# Reshaping a nanobody against sugar phosphatase YidA

Target, YidA from Enterobacterales: MRWCRKAADGSTVAQTALSYDDYRFLEKLSREVGSHFHALDRNTLYTANRDISYYTVHESYVATIPLVFCEAENMDPATQFLKVMMIDEPAILDKAIARIPAEVKEKYTVLKSGAVLPRNPR

Starting nanobody, numbered sequentially along its chain: QVQLQESGGGLVQAGGSLRLSCAASGRTYSIFRVGWFRQAPGKEREFVAAILLHLRRTKYVDSVKGRFTISRDNSKNTVYLEMNSLKPEDTAVYYCGASTSPLSSELREDEVDYWGQGTQVTVSS

Backbone model:
Amino acid sequence: MRWCRKAADGSTVAQTALSYDDYRFLEKLSREVGSHFHALDRNTLYTANRDISYYTVHESYVATIPLVFCEAENMDPATQFLKVMMIDEPAILDKAIARIPAEVKEKYTVLKSGAVLPRNPR
Amino acid sequence: QVQLQESGGGLVQAGGSLRLSCAASGRTYSIFRVGWFRQAPGKEREFVAAILLHLRRTKYVDSVKGRFTISRDNSKNTVYLEMNSLKPEDTAVYYCGASTSPLSSELREDEVDYWGQGTQVTVSS
């Protein structure tokens, strides 16, 4: 599930990468609502989860990009994220999304990733 | 690991204004909510205002709504309390509190992870 920012009219702004501050906020929020979390820039997939999700490993494999463990506090503030994601089992994601506070839902939403899994993973 | 330093307290005449500042240092990137609490002599410390830093979402106790404004600078390292139309009832020691949890703009005292030392505000009639 990809994090996206909302415009003032409630529409989803999917074209713009989330900022470093968005990343830090959403990473901490993911821990409190109970979901695995990863983010990627142009070259690298990052996670701060020490219990690495199968879905994170799978994303690294199919996208053919390095997976790097990086504590959120150690992330380079200049990083330009292409995607910032909650990733987990469908039932876990449903529960996590239900726990997202109303104040957060005014600014952000989560969307199902597009072609999340190719038919033949690489 | 986070230190908070309040400033801007003092003596002011009723109807006057003050601006309190709370400057954070250390591991400030771990702070997601900041609030102001106050304690008058012989009373329990009470919530005044809080801000969810990233979203700038705010909460106020009813007695200060329309008179007090909480805000933050662009760096999120300094939080302000603008206090207008001050009343003698606002006399207290004002404390800054910070939380590592981003879950809402509300901030309970038991959610505060770091406290400042306090700054005295005295409103004379």

All structures and outcomes here come from computation rather than measurement.

## CDR3 and its neighbours

Is binding impaired by glutamate in place of Thr100 and methionine in place of Leu103?

Result: No, predicted binding is preserved, and the starting design stays. Met103 keeps leucine's contacts with target Glu32 and Pro101 and adds Val33, but binder Leu52 loses target Phe25. Either residue at 100 only grazes target Lys28.

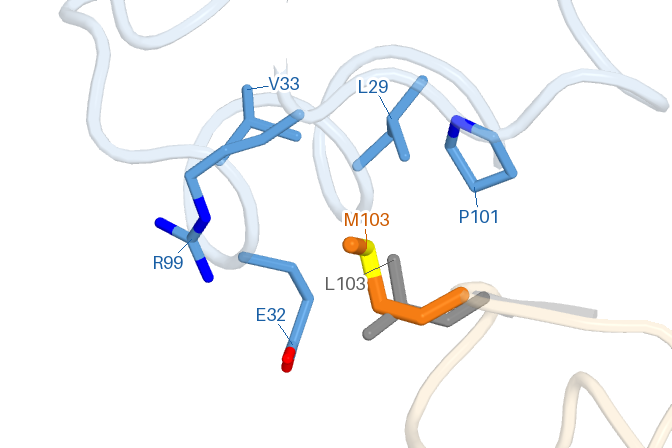
Methionine (orange) in place of Leu103 (gray), with target Glu32, Val33 and Pro101 in blue. Dashes in these pictures mark polar contacts in a single prediction; a bond that most other predictions lack is treated as absent in the text.

How does binding shift with tyrosine in place of Leu52 and histidine in place of Ser101?

Result: It shifts downward in the prediction. Leu52 lay against target Phe25, and Ser101 hydrogen-bonded to target Glu32. Larger rings may not fit, though the mutant cannot be placed reliably.

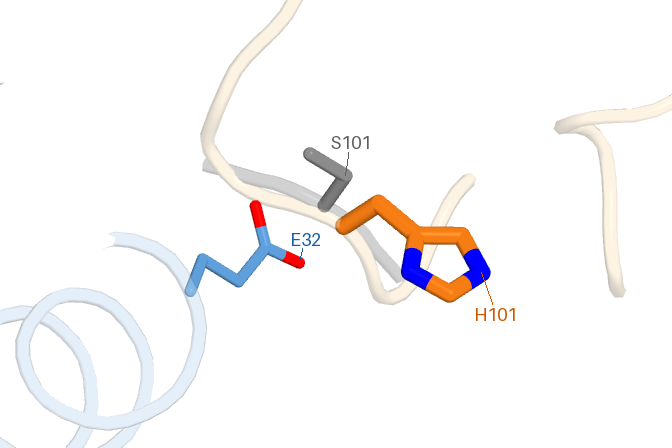
Histidine in place of Ser101, with target Glu32.

What happens if we go with asparagine in place of Ser30 and tyrosine in place of Phe32?

Result: Predicted binding gets much weaker, with no dependable structure. Ser30 only brushed target Arg24, whereas Phe32 nestled among target Arg24, Phe25 and Lys28, where an added hydroxyl may be hard to bury.

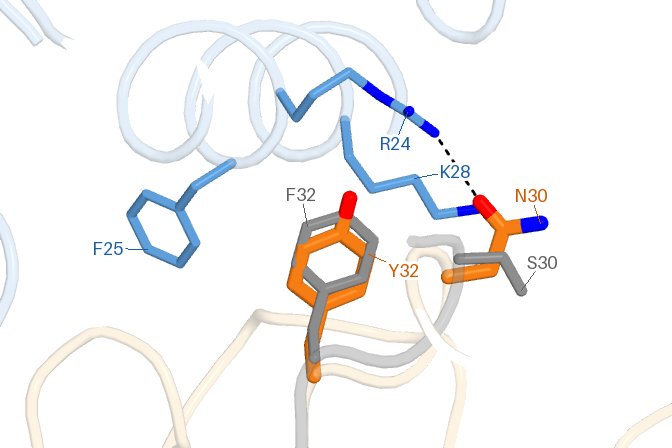
Tyrosine in place of Phe32 and asparagine in place of Ser30, with target Arg24, Phe25 and Lys28.

Does the mutant with glutamine in place of Tyr29 and methionine in place of Pro102 bind more tightly than the best design so far?

Result: No; computed binding is far weaker, and the pose uncertain. Tyr29 rested on target Arg24 and Glu73, and Pro102 on target Phe25, Lys28, Leu29 and Glu32. Flexible chains may replace these rings poorly.

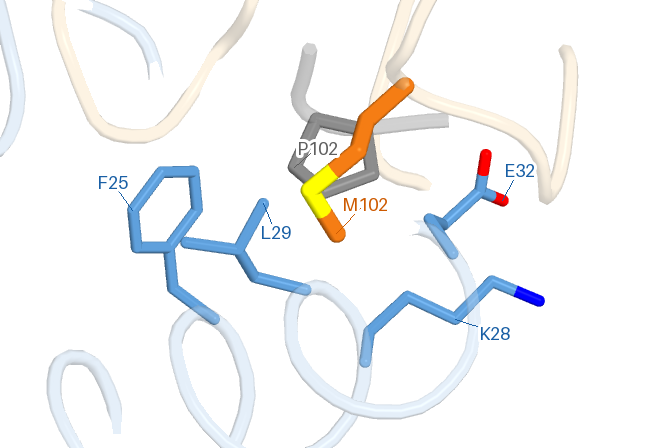
Methionine in place of Pro102, with target Phe25, Lys28, Leu29 and Glu32.

## Around target Arg24 and Phe25

Are tyrosine in place of Arg27 and asparagine in place of His54 predicted to strengthen binding?

Result: No, it appears far weaker. The swaps remove Arg27's salt bridge to target Glu73 and a ring that hydrogen-bonded to target Asp22 and Tyr108. Any replacement contacts are uncertain.

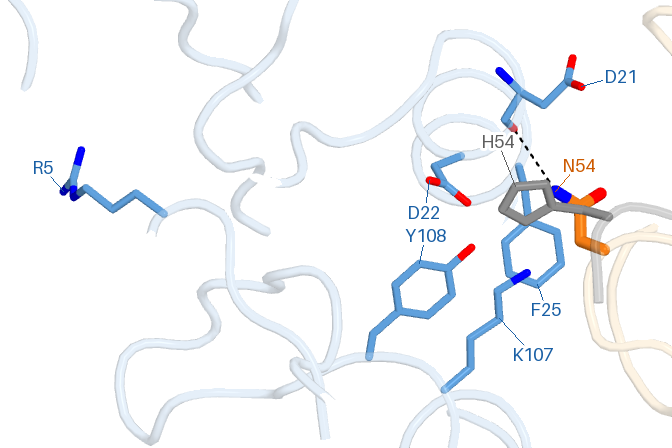
Asparagine in place of His54, with target Asp22, Phe25 and Tyr108.

Is binding impaired by aspartate in place of Leu55 and phenylalanine in place of Leu103?

Result: Yes, severely in the prediction, which finds no trustworthy pose. Leu55 sat against target Phe25, Val104 and Lys107, a largely greasy patch that probably disfavors aspartate. Phenylalanine might also crowd target Glu32 and Pro101.

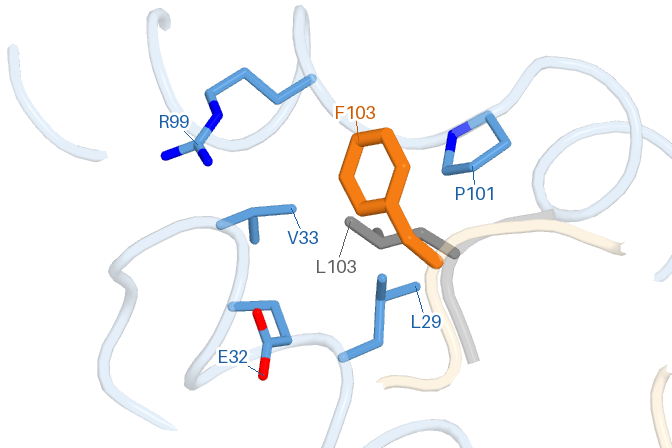
Phenylalanine in place of Leu103, with target Glu32, Val33 and Pro101.

How does binding shift with tryptophan in place of Tyr29 and aspartate in place of Phe32?

Result: Modelled binding shifts sharply downward. Both original rings leaned on target Arg24. The new arrangement is unresolved, but aspartate probably cannot reproduce Phe32's packing against target Phe25.

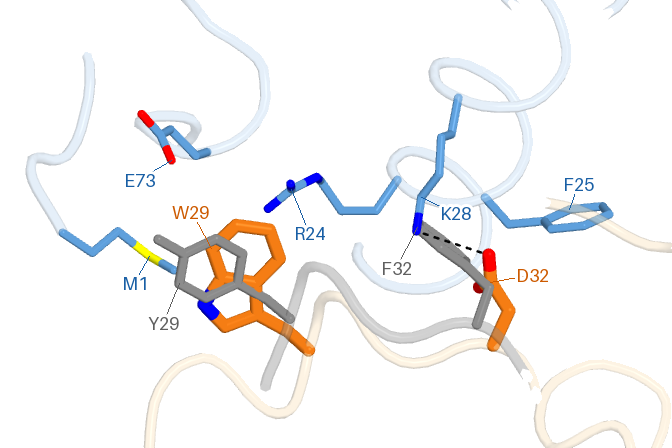
Tryptophan in place of Tyr29 and aspartate in place of Phe32, with target Arg24, Phe25 and Glu73.

## CDR1 and CDR2

What happens with aspartate in place of Tyr29 and threonine in place of Arg57?

Result: Predicted binding improves, and both swaps carry forward. Asp29 gives up tyrosine's packing but keeps the backbone hydrogen bond to target Arg24 and pairs with its positive charge. Thr57 trades a salt bridge with target Glu106 for packing and a hydrogen bond with target Glu103. Either swap could be responsible.

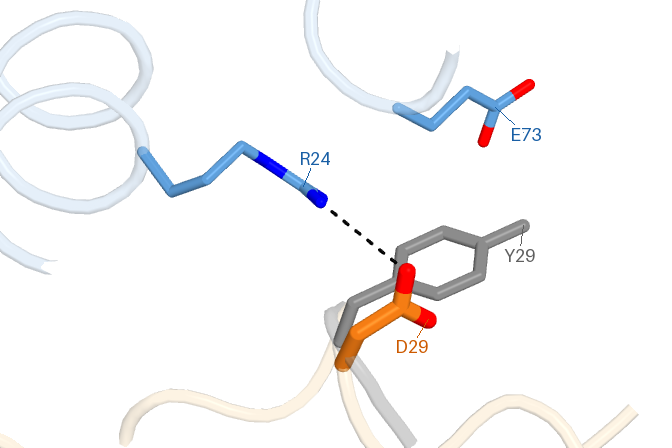
Aspartate in place of Tyr29, with target Arg24 and Glu73.

Does the mutant with arginine in place of Thr57 and glutamate in place of Thr100 bind more tightly than the best design so far?

Result: No; expected binding is weaker. Arg57 regains target Glu106 but loses the hydrogen bond to target Glu103. Position 100 still only skims target Lys28, which suggests that losing threonine is the cost.

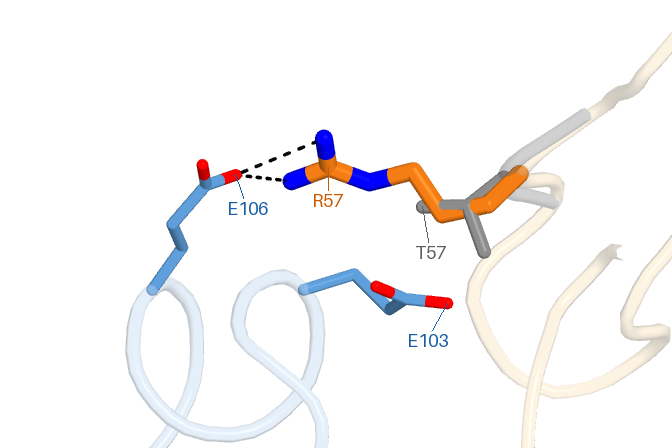
Arginine in place of Thr57, with target Glu103 and Glu106.

Are glutamate in place of Asp29 and tryptophan in place of Phe32 predicted to strengthen binding?

Result: No, it appears comparable, and neither is kept. Glu29 loses the salt bridge and hydrogen bond to target Arg24, while Trp32 covers the same residues as phenylalanine. The swaps may be individually neutral or may offset each other.

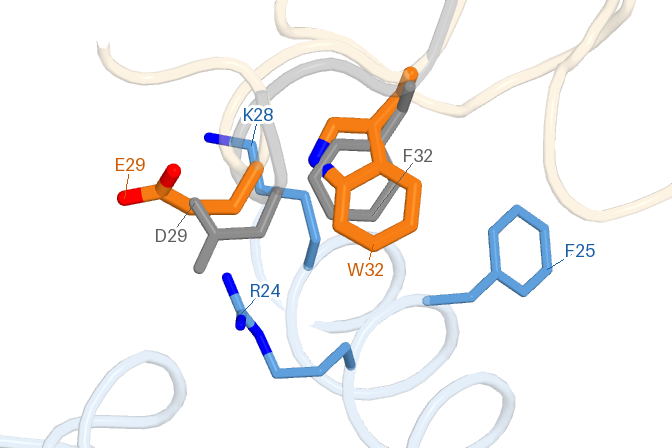
Tryptophan in place of Phe32 and glutamate in place of Asp29, with target Arg24, Phe25 and Lys28.

Is binding impaired by asparagine in place of Arg27 and glycine in place of Leu52?

Result: No, computed binding is preserved, though neither swap is adopted. Arg27's bridge to target Glu73 disappears, as does Leu52's packing against target Phe25 and Glu103. Neither newcomer makes a lasting contact, so those interactions seem dispensable.

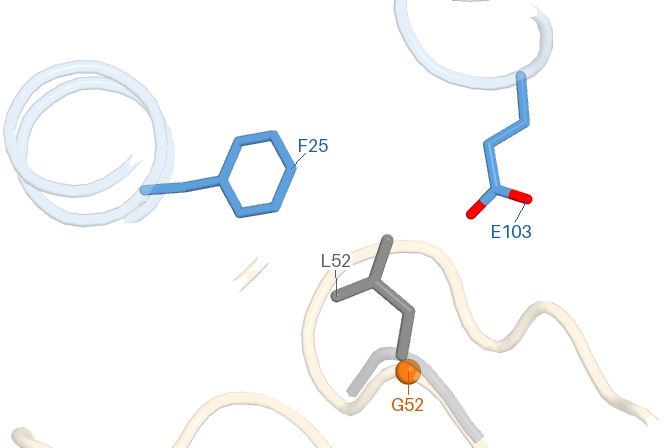
Glycine in place of Leu52, with target Phe25 and Glu103.

How does binding shift with methionine in place of Phe32 and tryptophan in place of Leu55?

Result: It falls steeply in the prediction, leaving no reliable pose. Both original residues touched target Phe25. Methionine lacks a flat aromatic face, and tryptophan may overfill the space beside target Val104 and Lys107.

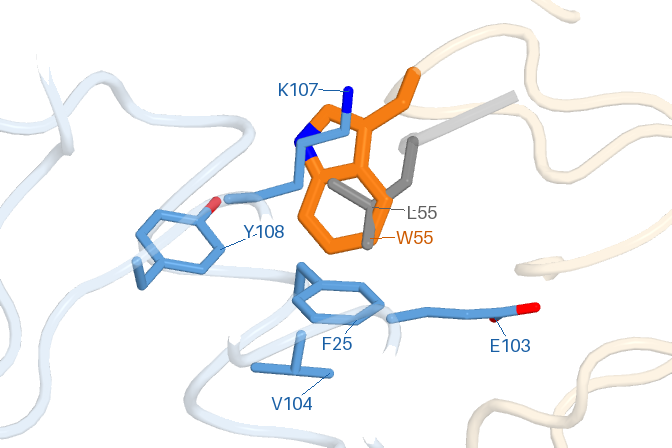
Tryptophan in place of Leu55, with target Phe25, Val104 and Lys107.

## CDR2 and CDR3

What happens if we go with arginine in place of His54 and glycine in place of Ser104?

Result: Modelled binding improves, and both swaps are kept. Arg54 turns histidine's hydrogen bond with target Asp22 into a salt bridge and still bonds to target Tyr108. Gly104 drops serine's contact with target Pro101 but may let the loop relax. Elsewhere, binder Asp29 gains a hydrogen bond to target Tyr20, while binder Arg27 loses its salt bridge.

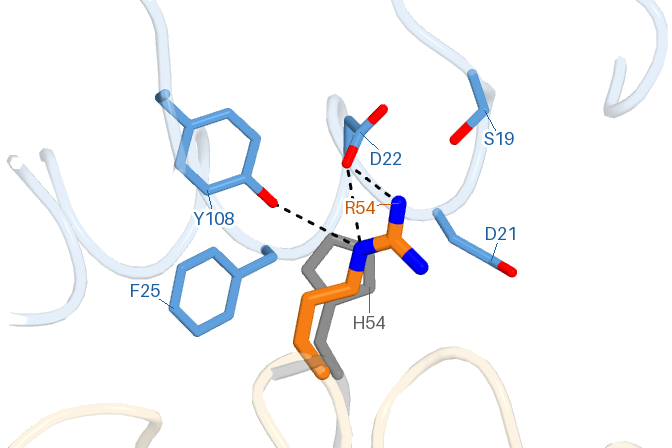
Arginine in place of His54, with target Asp22, Phe25 and Tyr108.

Does the mutant with histidine in place of Arg54 and methionine in place of Leu103 bind more tightly than the best design so far?

Result: Yes, it is predicted to, and both swaps carry forward. His54 recovers its earlier contacts, binder Arg27 regains its salt bridge, and Met103 adds target Val33. Methionine brought no gain earlier alongside Glu100, so its value may depend on its neighbours.

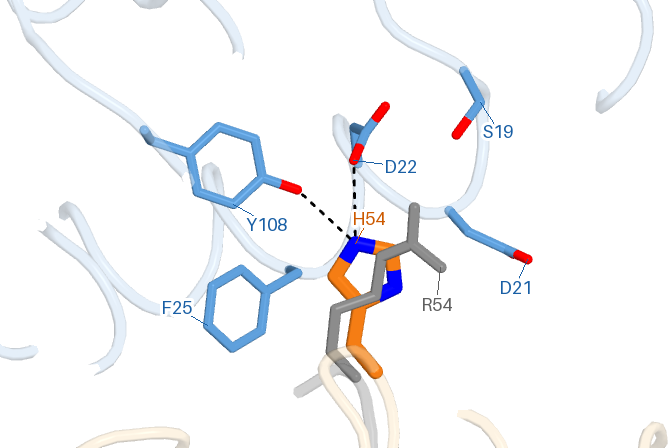
Histidine in place of Arg54, with target Asp22, Phe25 and Tyr108.

Are asparagine in place of Asp29 and glycine in place of Pro102 predicted to strengthen binding?

Result: No, it appears much weaker. Neutral Asn29 makes a backbone hydrogen bond to target Arg24 instead of a salt bridge. Gly102 scarcely reaches the helix that proline pressed against, and may also loosen the loop.

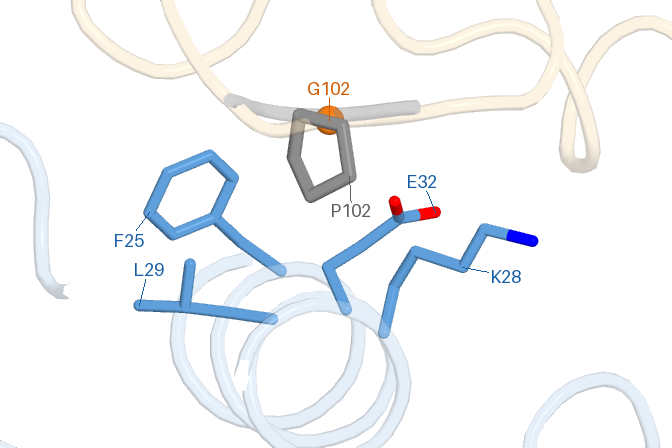
Glycine in place of Pro102, with target Phe25, Lys28, Leu29 and Glu32.

Is binding impaired by glycine in place of Ser101 and leucine in place of Met103?

Result: Yes, predicted binding is greatly impaired. Leu103 touches target Leu29 instead of Val33, Gly101 loses a faint contact with target Glu32, and binder Leu52, Leu55 and Thr57 each lose an interaction. Leucine served in earlier designs, so serine may support the loop's shape, though no mutant isolates this.

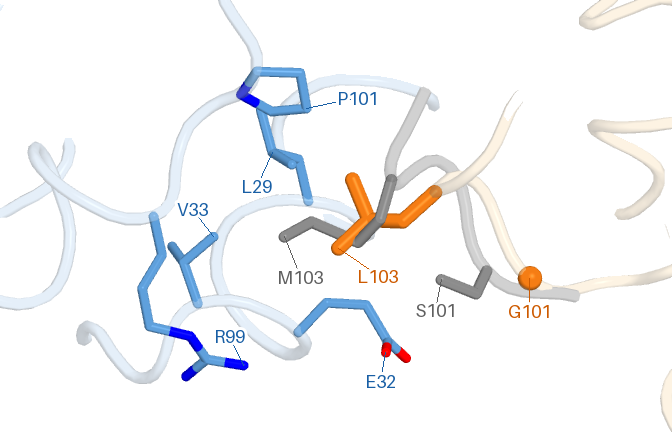
Leucine in place of Met103 and glycine in place of Ser101, with target Leu29, Glu32 and Val33.

## The whole interface

The best design overall has aspartate in place of Tyr29, threonine in place of Arg57, methionine in place of Leu103 and glycine in place of Ser104. Its interface is confidently modelled, and its predicted binding far exceeds the starting design's.

Final sequence: QVQLQESGGGLVQAGGSLRLSCAASGRTDSIFRVGWFRQAPGKEREFVAAILLHLRTTKYVDSVKGRFTISRDNSKNTVYLEMNSLKPEDTAVYYCGASTSPMGSELREDEVDYWGQGTQVTVSS

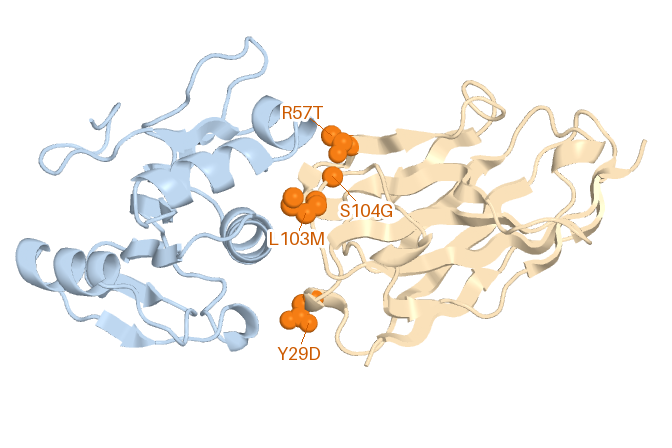
The final complex, with the target pale blue, the binder pale orange and changed side chains as orange spheres.

The predictions favor a snug core around target Phe25: phenylalanine or possibly tryptophan at binder position 32, leucine at 55 and proline at 102, with methionine at 103 reaching target Val33. Around it they favor matched polar groups: aspartate at 29 for target Arg24, histidine or arginine at 54 for target Asp22 and Tyr108, and threonine at 57 for target Glu103. Binder Lys76 and Ser105 also make polar contacts but were never varied.

Because swaps came in pairs, what to avoid is inferred: negative charge at 32 or 55, bulky rings at 55, and replacing Ser101 or Pro102.